# Side-chain preferences of an antibody Fv against a DUF1858 protein

The surface covered by this antibody Fv is a patch of short helices and loops, with nonpolar side chains flanked by basic ones, on a DUF1858 domain-containing protein from the Terrabacteria group. All structures and binding effects described here are computed rather than measured.

Target sequence: MAISSKSKLREVLEDERAVAIIDEYIPGFVSNPELGPVAGMKMRVLLKFPQVGLPKEQIDEIIARLDALDAE

Starting Fv: VH: EVQLVQSGAEVKKPGESLKISCKGSGYSFEDDIIGWVRQMPGKGLEWMGYIILGDSYTRYSEKFKVQVTISADKSISTAYLQWSSLKASDTAMYYCARPSEGIPDYFLLDVWGQGTLVTVSS VL: DIVMTQTPLSLSVTPGQPASISCRSSQSLLNSGGNNELHWYLQKPGQSPQLLIYEASNRVSGVPDRFSGSGSGTDFTLKISRVEAEDVGVYYCMQIFQITYTFGQGTKVEIK

In silico complex, binder last:
Amino acid sequence: MAISSKSKLREVLEDERAVAIIDEYIPGFVSNPELGPVAGMKMRVLLKFPQVGLPKEQIDEIIARLDALDAE
Amino acid sequence: EVQLVQSGAEVKKPGESLKISCKGSGYSFEDDIIGWVRQMPGKGLEWMGYIILGDSYTRYSEKFKVQVTISADKSISTAYLQWSSLKASDTAMYYCARPSEGIPDYFLLDVWGQGTLVTVSS
Amino acid sequence: DIVMTQTPLSLSVTPGQPASISCRSSQSLLNSGGNNELHWYLQKPGQSPQLLIYEASNRVSGVPDRFSGSGSGTDFTLKISRVEAEDVGVYYCMQIFQITYTFGQGTKVEIK
């Protein structure tokens, strides 16, 4: 299935391209032990978590890049 | 203006079921969360859980995850808190809350409902 | 679970005098973006809680500048430079670190 910022975390984690994008902004994200409880959450919502601590510009960049992955 | 309006006060007996509501009025986002907070008489605030309206994703405090059910109907921007069998210890004020656009944080609770007083007594 | 501890639990303050409330967490609240996930609420008598300070030190729009927050990691402070009658109520610190929420016990502020 196509991957986008609306995909669930569990689906995003299975796509190497998506993981690579997220790791550019949040090094070590994939190994965070708190991911299990939120595996069913949309990636675009998770990026906004206070624990992640991303500025709005970076959140917007990640969303745009994720949404571009299967646009071609 | 976004507001949260909660259902009215309830007086119940132990063992009865109850479902209270929290309706957002004004603009509502698909990705918005609604959190539920309990305040027992004379006590502090306790987070119970939240729901993301657009996909009905829920997260519970460990203390409450077997005691209540959080649900939503996104078509009417409403979240629910539900008990299958009330106990006297469930007597409390229950608030719903959500983030606002004025705060650069998606999960920080800034807009609060007026509260629903639930009294459970024999 | 993260434990939030407030001190004191009660303050009685002469109008116009300062007040200071401490909040300590059982683990660091500093997130990967360099912000502390520690927030302050006021619940005035008979009202719903209201957010005062977010991320340790940022005042919500409309909150008077006599309120200030400071601290980092595990130790945080809310200060009111000159307490007014409208500041009466219970103050809570709250954390959102690790995708869970925990409130402190609350600090009741009263006017002498």

Binder residues are marked HC (heavy chain) or LC (light chain), and unmarked residues belong to the target. Numbering is sequential along each chain. Every mutant is built on and compared with the running best, initially the starting Fv.

## 1. HC Y106T, LC E37R and LC Q98S

HC Y106 lies against K48 and LC E37 against P50, while LC Q98 grazes E34 and Q51. The triple mutant underperforms severely in silico. It cannot be placed reliably on the target, so contacts offer no explanation.

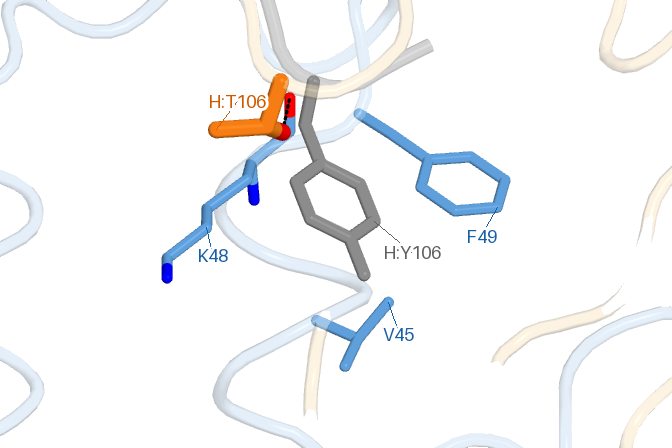
HC Y106T near V45, K48 and F49, with the old side chain gray, the new one orange and target residues blue. Dashes in these pictures mark polar contacts in a single prediction; only those that persist from model to model count as bonds in the text.

## 2. LC E37F

This swap replaces the glutamate beside P50 with an aromatic ring. Predicted binding is essentially unchanged, and the starting Fv is kept. The ring still meets P50, suggesting that this contact needs no charge. Elsewhere, HC I52 shifts from M41 to V45, HC D31 leaves V45, and HC E30 loses its salt bridge to K42.

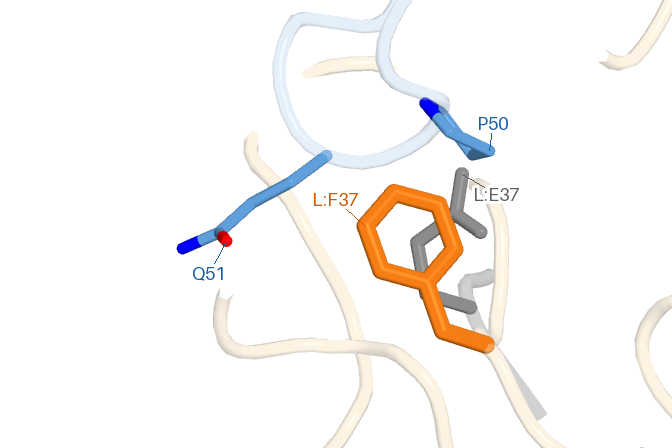
LC E37F beside P50 and Q51.

## 3. LC I99F

LC I99, in CDR-L3, rests against V38 and F49. Phenylalanine here outperforms it by a wide margin in silico, giving a new running best. The ring keeps both partners and adds M41, L46 and Q51, probably filling a largely hydrophobic hollow more completely. HC I52 also gains V45 and HC R59 gains V38, although HC F107 leaves P50 and HC Y57 loses its hydrogen bond to the P37 backbone.

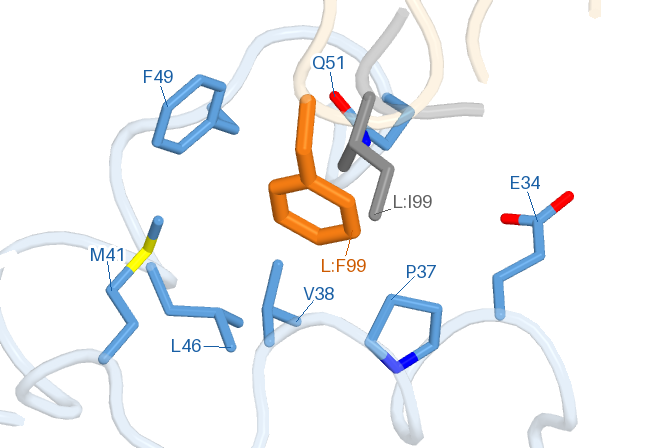
LC I99F among V38, M41, L46, F49 and Q51.

## 4. HC I52Y, HC Y57F and LC F99Y

In CDR-H2, HC I52 touches M41 and V45, and HC Y57 covers G40 and M41; LC F99 occupies the hollow. The combination is computed to be strongly unfavorable. Neither new tyrosine retains M41, and the salt bridge from HC E30 to K42 disappears, while HC F57 keeps both partners. A hydroxyl may be costly to bury in the hollow, but that swap is not tested alone.

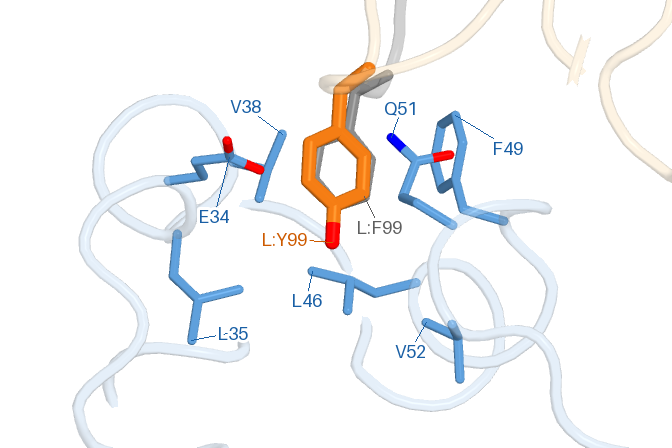
LC F99Y among V38, L46, F49 and Q51.

## 5. HC R59W

HC R59 hydrogen-bonds to the P37 backbone and leans on V38. With tryptophan, the Fv is a far poorer predicted binder. The indole touches both loop residues but makes no such bond, and HC D31 loses its salt bridge to K42. Nonpolar contact apparently cannot replace these polar interactions.

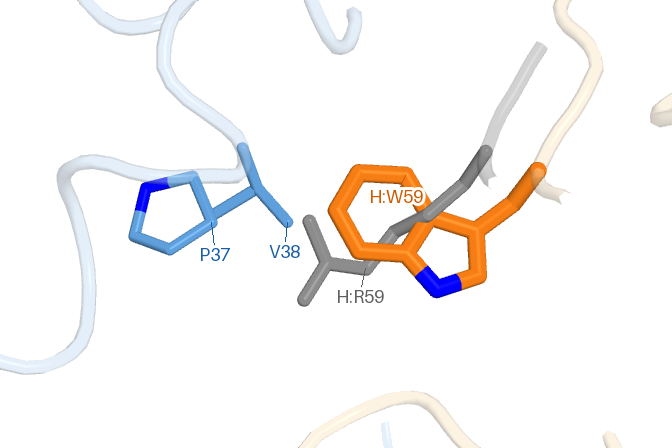
HC R59W beside P37 and V38.

## 6. HC I33P, HC Y57I and LC F99L

HC I33 only brushes F49, whereas HC Y57 covers G40 and M41 and LC F99 fills the hollow. In silico, this mutant greatly underperforms the running best. The proline makes no lasting contact, HC I57 loses G40, and LC L99 keeps only F49 and Q51. Reduced packing is a plausible cause, though proline could also distort CDR-H1.

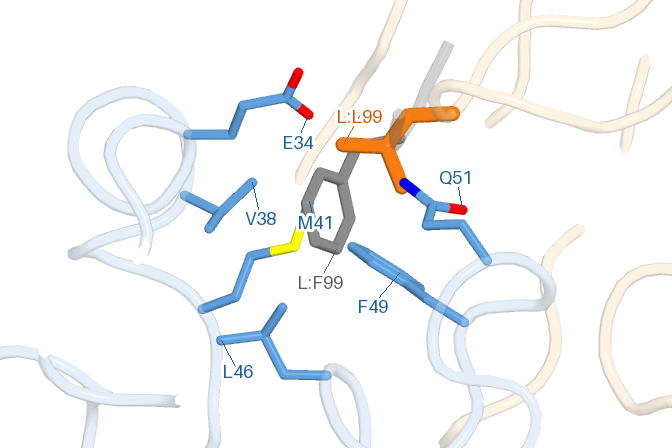
LC F99L with V38, M41, L46, F49 and Q51.

## 7. HC Y106Q, HC F107E and LC F99E

All the replaced residues are aromatic: HC Y106 on K48, HC F107 across V45, K48 and F49, and LC F99 in the hollow. The swaps are computed to be highly unfavorable. No dependable binding geometry emerges, although carboxylates would be expected to suit the nonpolar surface around F49 poorly.

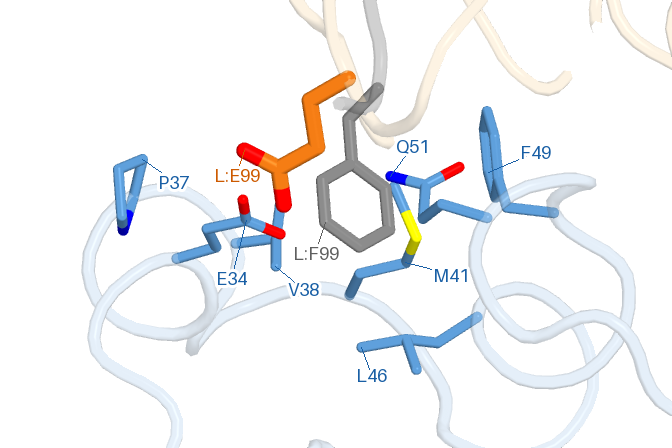
LC F99E laid onto the earlier design's pose, near V38, M41, L46 and F49.

## 8. HC Y50I, LC F97L and LC Q98K

HC Y50 skims M41 and F49, LC F97 rests on Q51, and LC Q98 lightly touches E34 and Q51. The result is a poorer predicted binder. This is despite LC K98 forming a salt bridge with E34 and a backbone hydrogen bond to Q51, which LC L97 still touches. HC I50 has no steady partner and HC I52 loses M41, so lost packing may outweigh the polar gains.

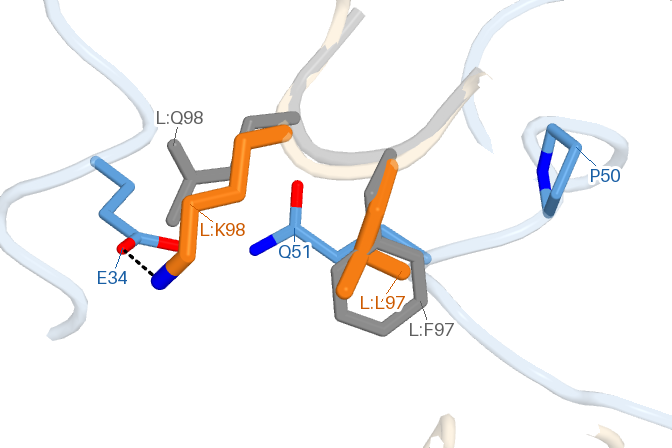
LC Q98K and LC F97L near E34, P50 and Q51.

## 9. HC R59I, HC Y106E and LC I96L

HC R59 holds P37 and V38, HC Y106 meets K48, and LC I96 meets P50. Together the swaps underperform markedly in silico. HC E106 forms a salt bridge with K48 and LC L96 keeps P50, but HC I59 scarcely reaches V38 and M41. Losing the arginine may contribute, as in mutant 5, even though HC Y57 takes over the bond to P37.

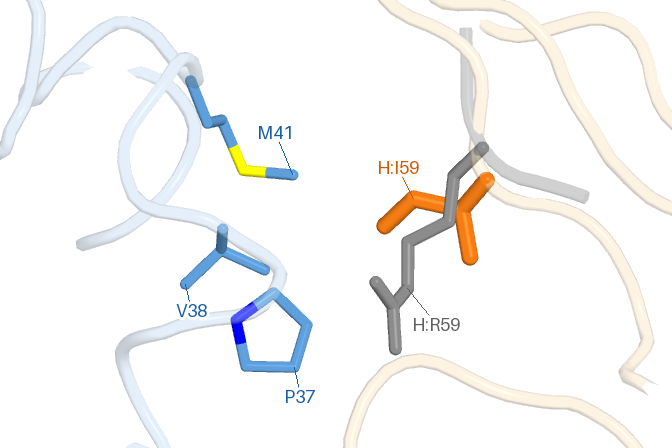
HC R59I near P37, V38 and M41.

## 10. HC Y57V

The ring of HC Y57 lies over the target loop at G40 and M41. Valine is computed to be very unfavorable here. It reaches only M41, and HC R59 loses V38; gains elsewhere, including a hydrogen bond from HC D55 to the K42 backbone, do not compensate. Glycine leaves the backbone exposed, and a broad ring probably covers it better than a short, branched side chain.

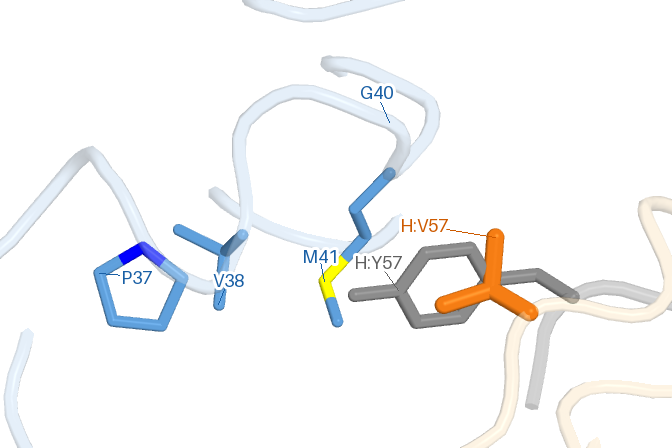
HC Y57V with P37, V38, G40 and M41.

## 11. HC Y57M, HC R59W and HC Y106S

These positions contact G40 and M41, P37 and V38, and K48, respectively. The mutant is a much poorer predicted binder. Each new side chain keeps the same neighbors, but the hydrogen bond to P37 is gone. HC R59W, already costly alone, could be enough to explain the decline.

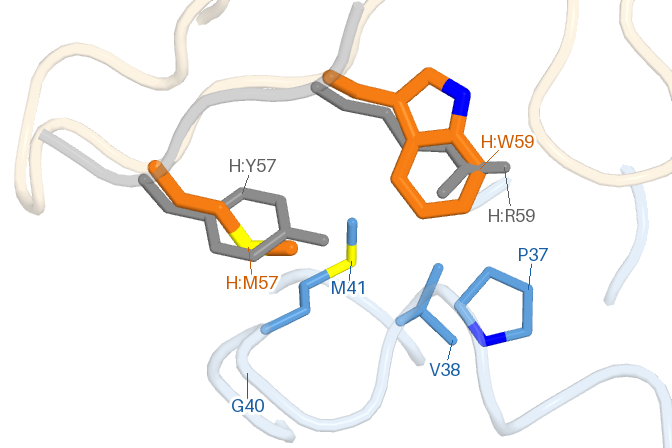
HC Y57M and HC R59W along P37, V38, G40 and M41.

## 12. HC Y106G, LC N31D and LC I96N

LC N31 hydrogen-bonds to the P50 backbone and touches Q51 and G53, while LC I96 meets P50 and HC Y106 meets K48. Replacing them is computed to be strongly unfavorable. HC G106 lets go of K48, both LC positions keep only glancing contact, and HC R59 loses its hold on P37 and V38. Unlike asparagine, aspartate cannot donate a side-chain hydrogen bond to a carbonyl, which may be part of the cost.

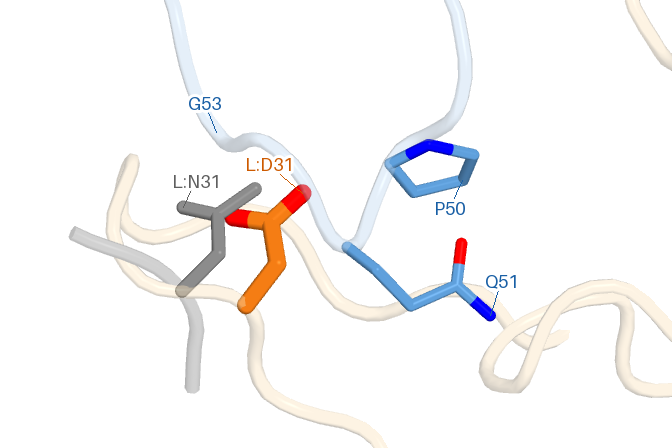
LC N31D near P50, Q51 and G53.

## 13. HC R59I, LC S32L and LC F99S

HC R59 and LC S32 bond to the backbone at P37 and V52, respectively, and LC F99 sits in the hollow. This mutant underperforms heavily in silico. Both hydrogen bonds vanish, and LC S99 reaches only F49. Polar anchoring and packing are lost together, so their shares cannot be separated.

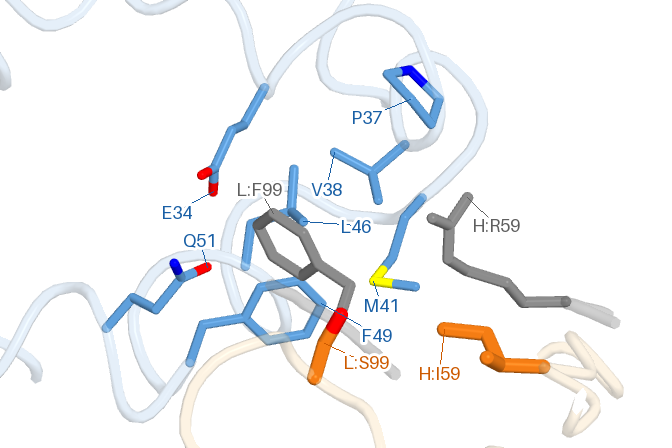
LC F99S and HC R59I with P37, V38, M41, L46 and F49.

## 14. HC I52F, HC I103V and LC F97M

HC I52 touches M41 and V45, LC F97 touches Q51, and HC I103 has no regular partner. The mutant is a better predicted binder and becomes the running best. HC F52 keeps V45 and trades M41 for F49, which LC I96 now also reaches. LC M97 stays on Q51 and adds a backbone hydrogen bond to it, while HC V103 remains unengaged. Fuller burial of F49 and the new bond may both help, but no single swap can be credited.

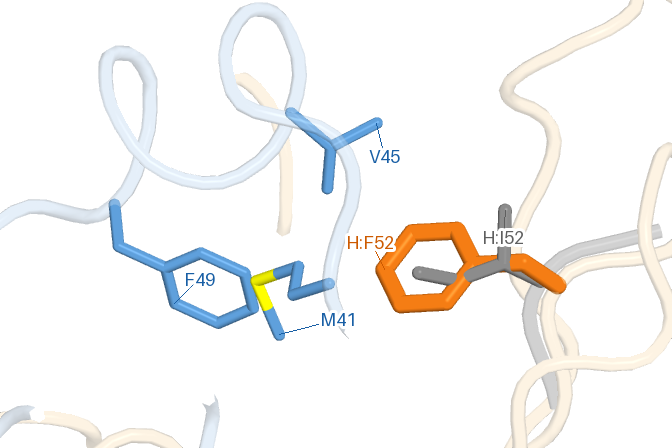
HC I52F with M41, V45 and F49.

## 15. LC S32G, LC G33N and LC F99M

LC S32 bonds to the V52 backbone, LC G33 grazes G53, and LC F99 spans the hollow. Computation finds the combination far less favorable than the running best. LC N33 gains a hydrogen bond to the G53 backbone, but LC G32 disengages and LC M99 keeps only V38 and F49. The new bond seems too little to offset these losses.

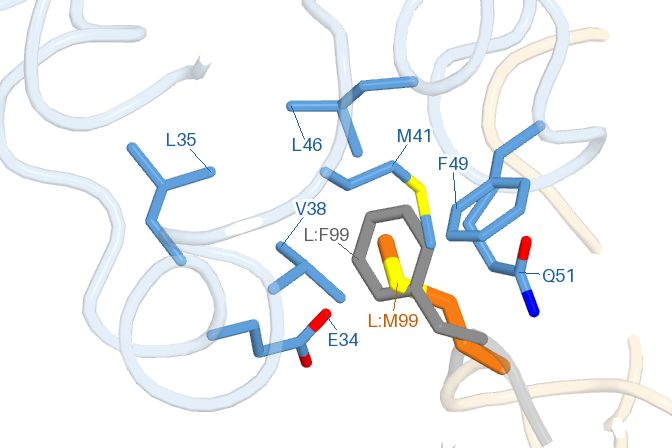
LC F99M among V38, M41, L46, F49 and Q51.

## What the target wants from a binder

The best design overall is mutant 14, which carries LC I99F together with HC I52F, HC I103V and LC F97M. It far outperforms the starting Fv in silico, and its interface is modelled with confidence.

Final Fv: VH: EVQLVQSGAEVKKPGESLKISCKGSGYSFEDDIIGWVRQMPGKGLEWMGYIFLGDSYTRYSEKFKVQVTISADKSISTAYLQWSSLKASDTAMYYCARPSEGVPDYFLLDVWGQGTLVTVSS VL: DIVMTQTPLSLSVTPGQPASISCRSSQSLLNSGGNNELHWYLQKPGQSPQLLIYEASNRVSGVPDRFSGSGSGTDFTLKISRVEAEDVGVYYCMQIMQFTYTFGQGTKVEIK

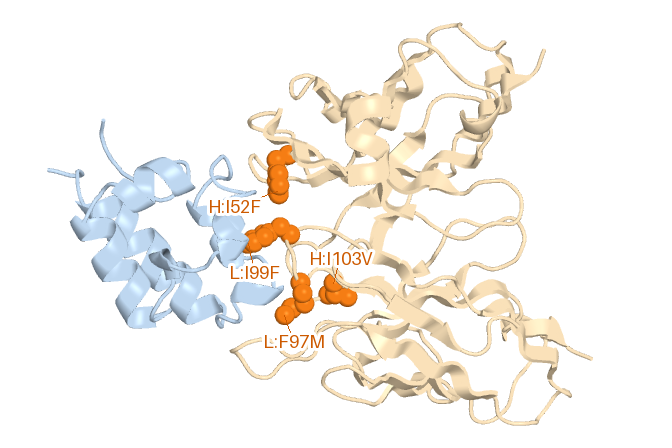
The final complex, with the target pale blue, the binder pale orange and side chains that differ from the start as orange spheres.

The predictions favor aromatic coverage of the target's hydrophobic center. The clearest case is phenylalanine at LC 99, against V38, M41, L46, F49 and Q51. HC F52 and HC F107 cover V45 and F49, and HC Y106 lies along K48, though these positions are varied only in combination. HC Y57 covers G40 and M41.

Around that center, the favored design bonds to the target backbone through hydrogen-bond donors: HC R59 to P37, LC N31 to P50 and LC S32 to V52. The acidic HC E30 and HC D31, never varied, pair with the basic patch of K6, K42 and R44.

The predictions argue against valine at HC 57 and tryptophan at HC 59. Every mutant that replaces LC F99 also fares far worse, although always alongside other swaps. New salt bridges to E34 or K48 do not rescue mutants that give up existing contacts, so the modelled advantage lies in adding nonpolar packing while keeping the backbone anchors.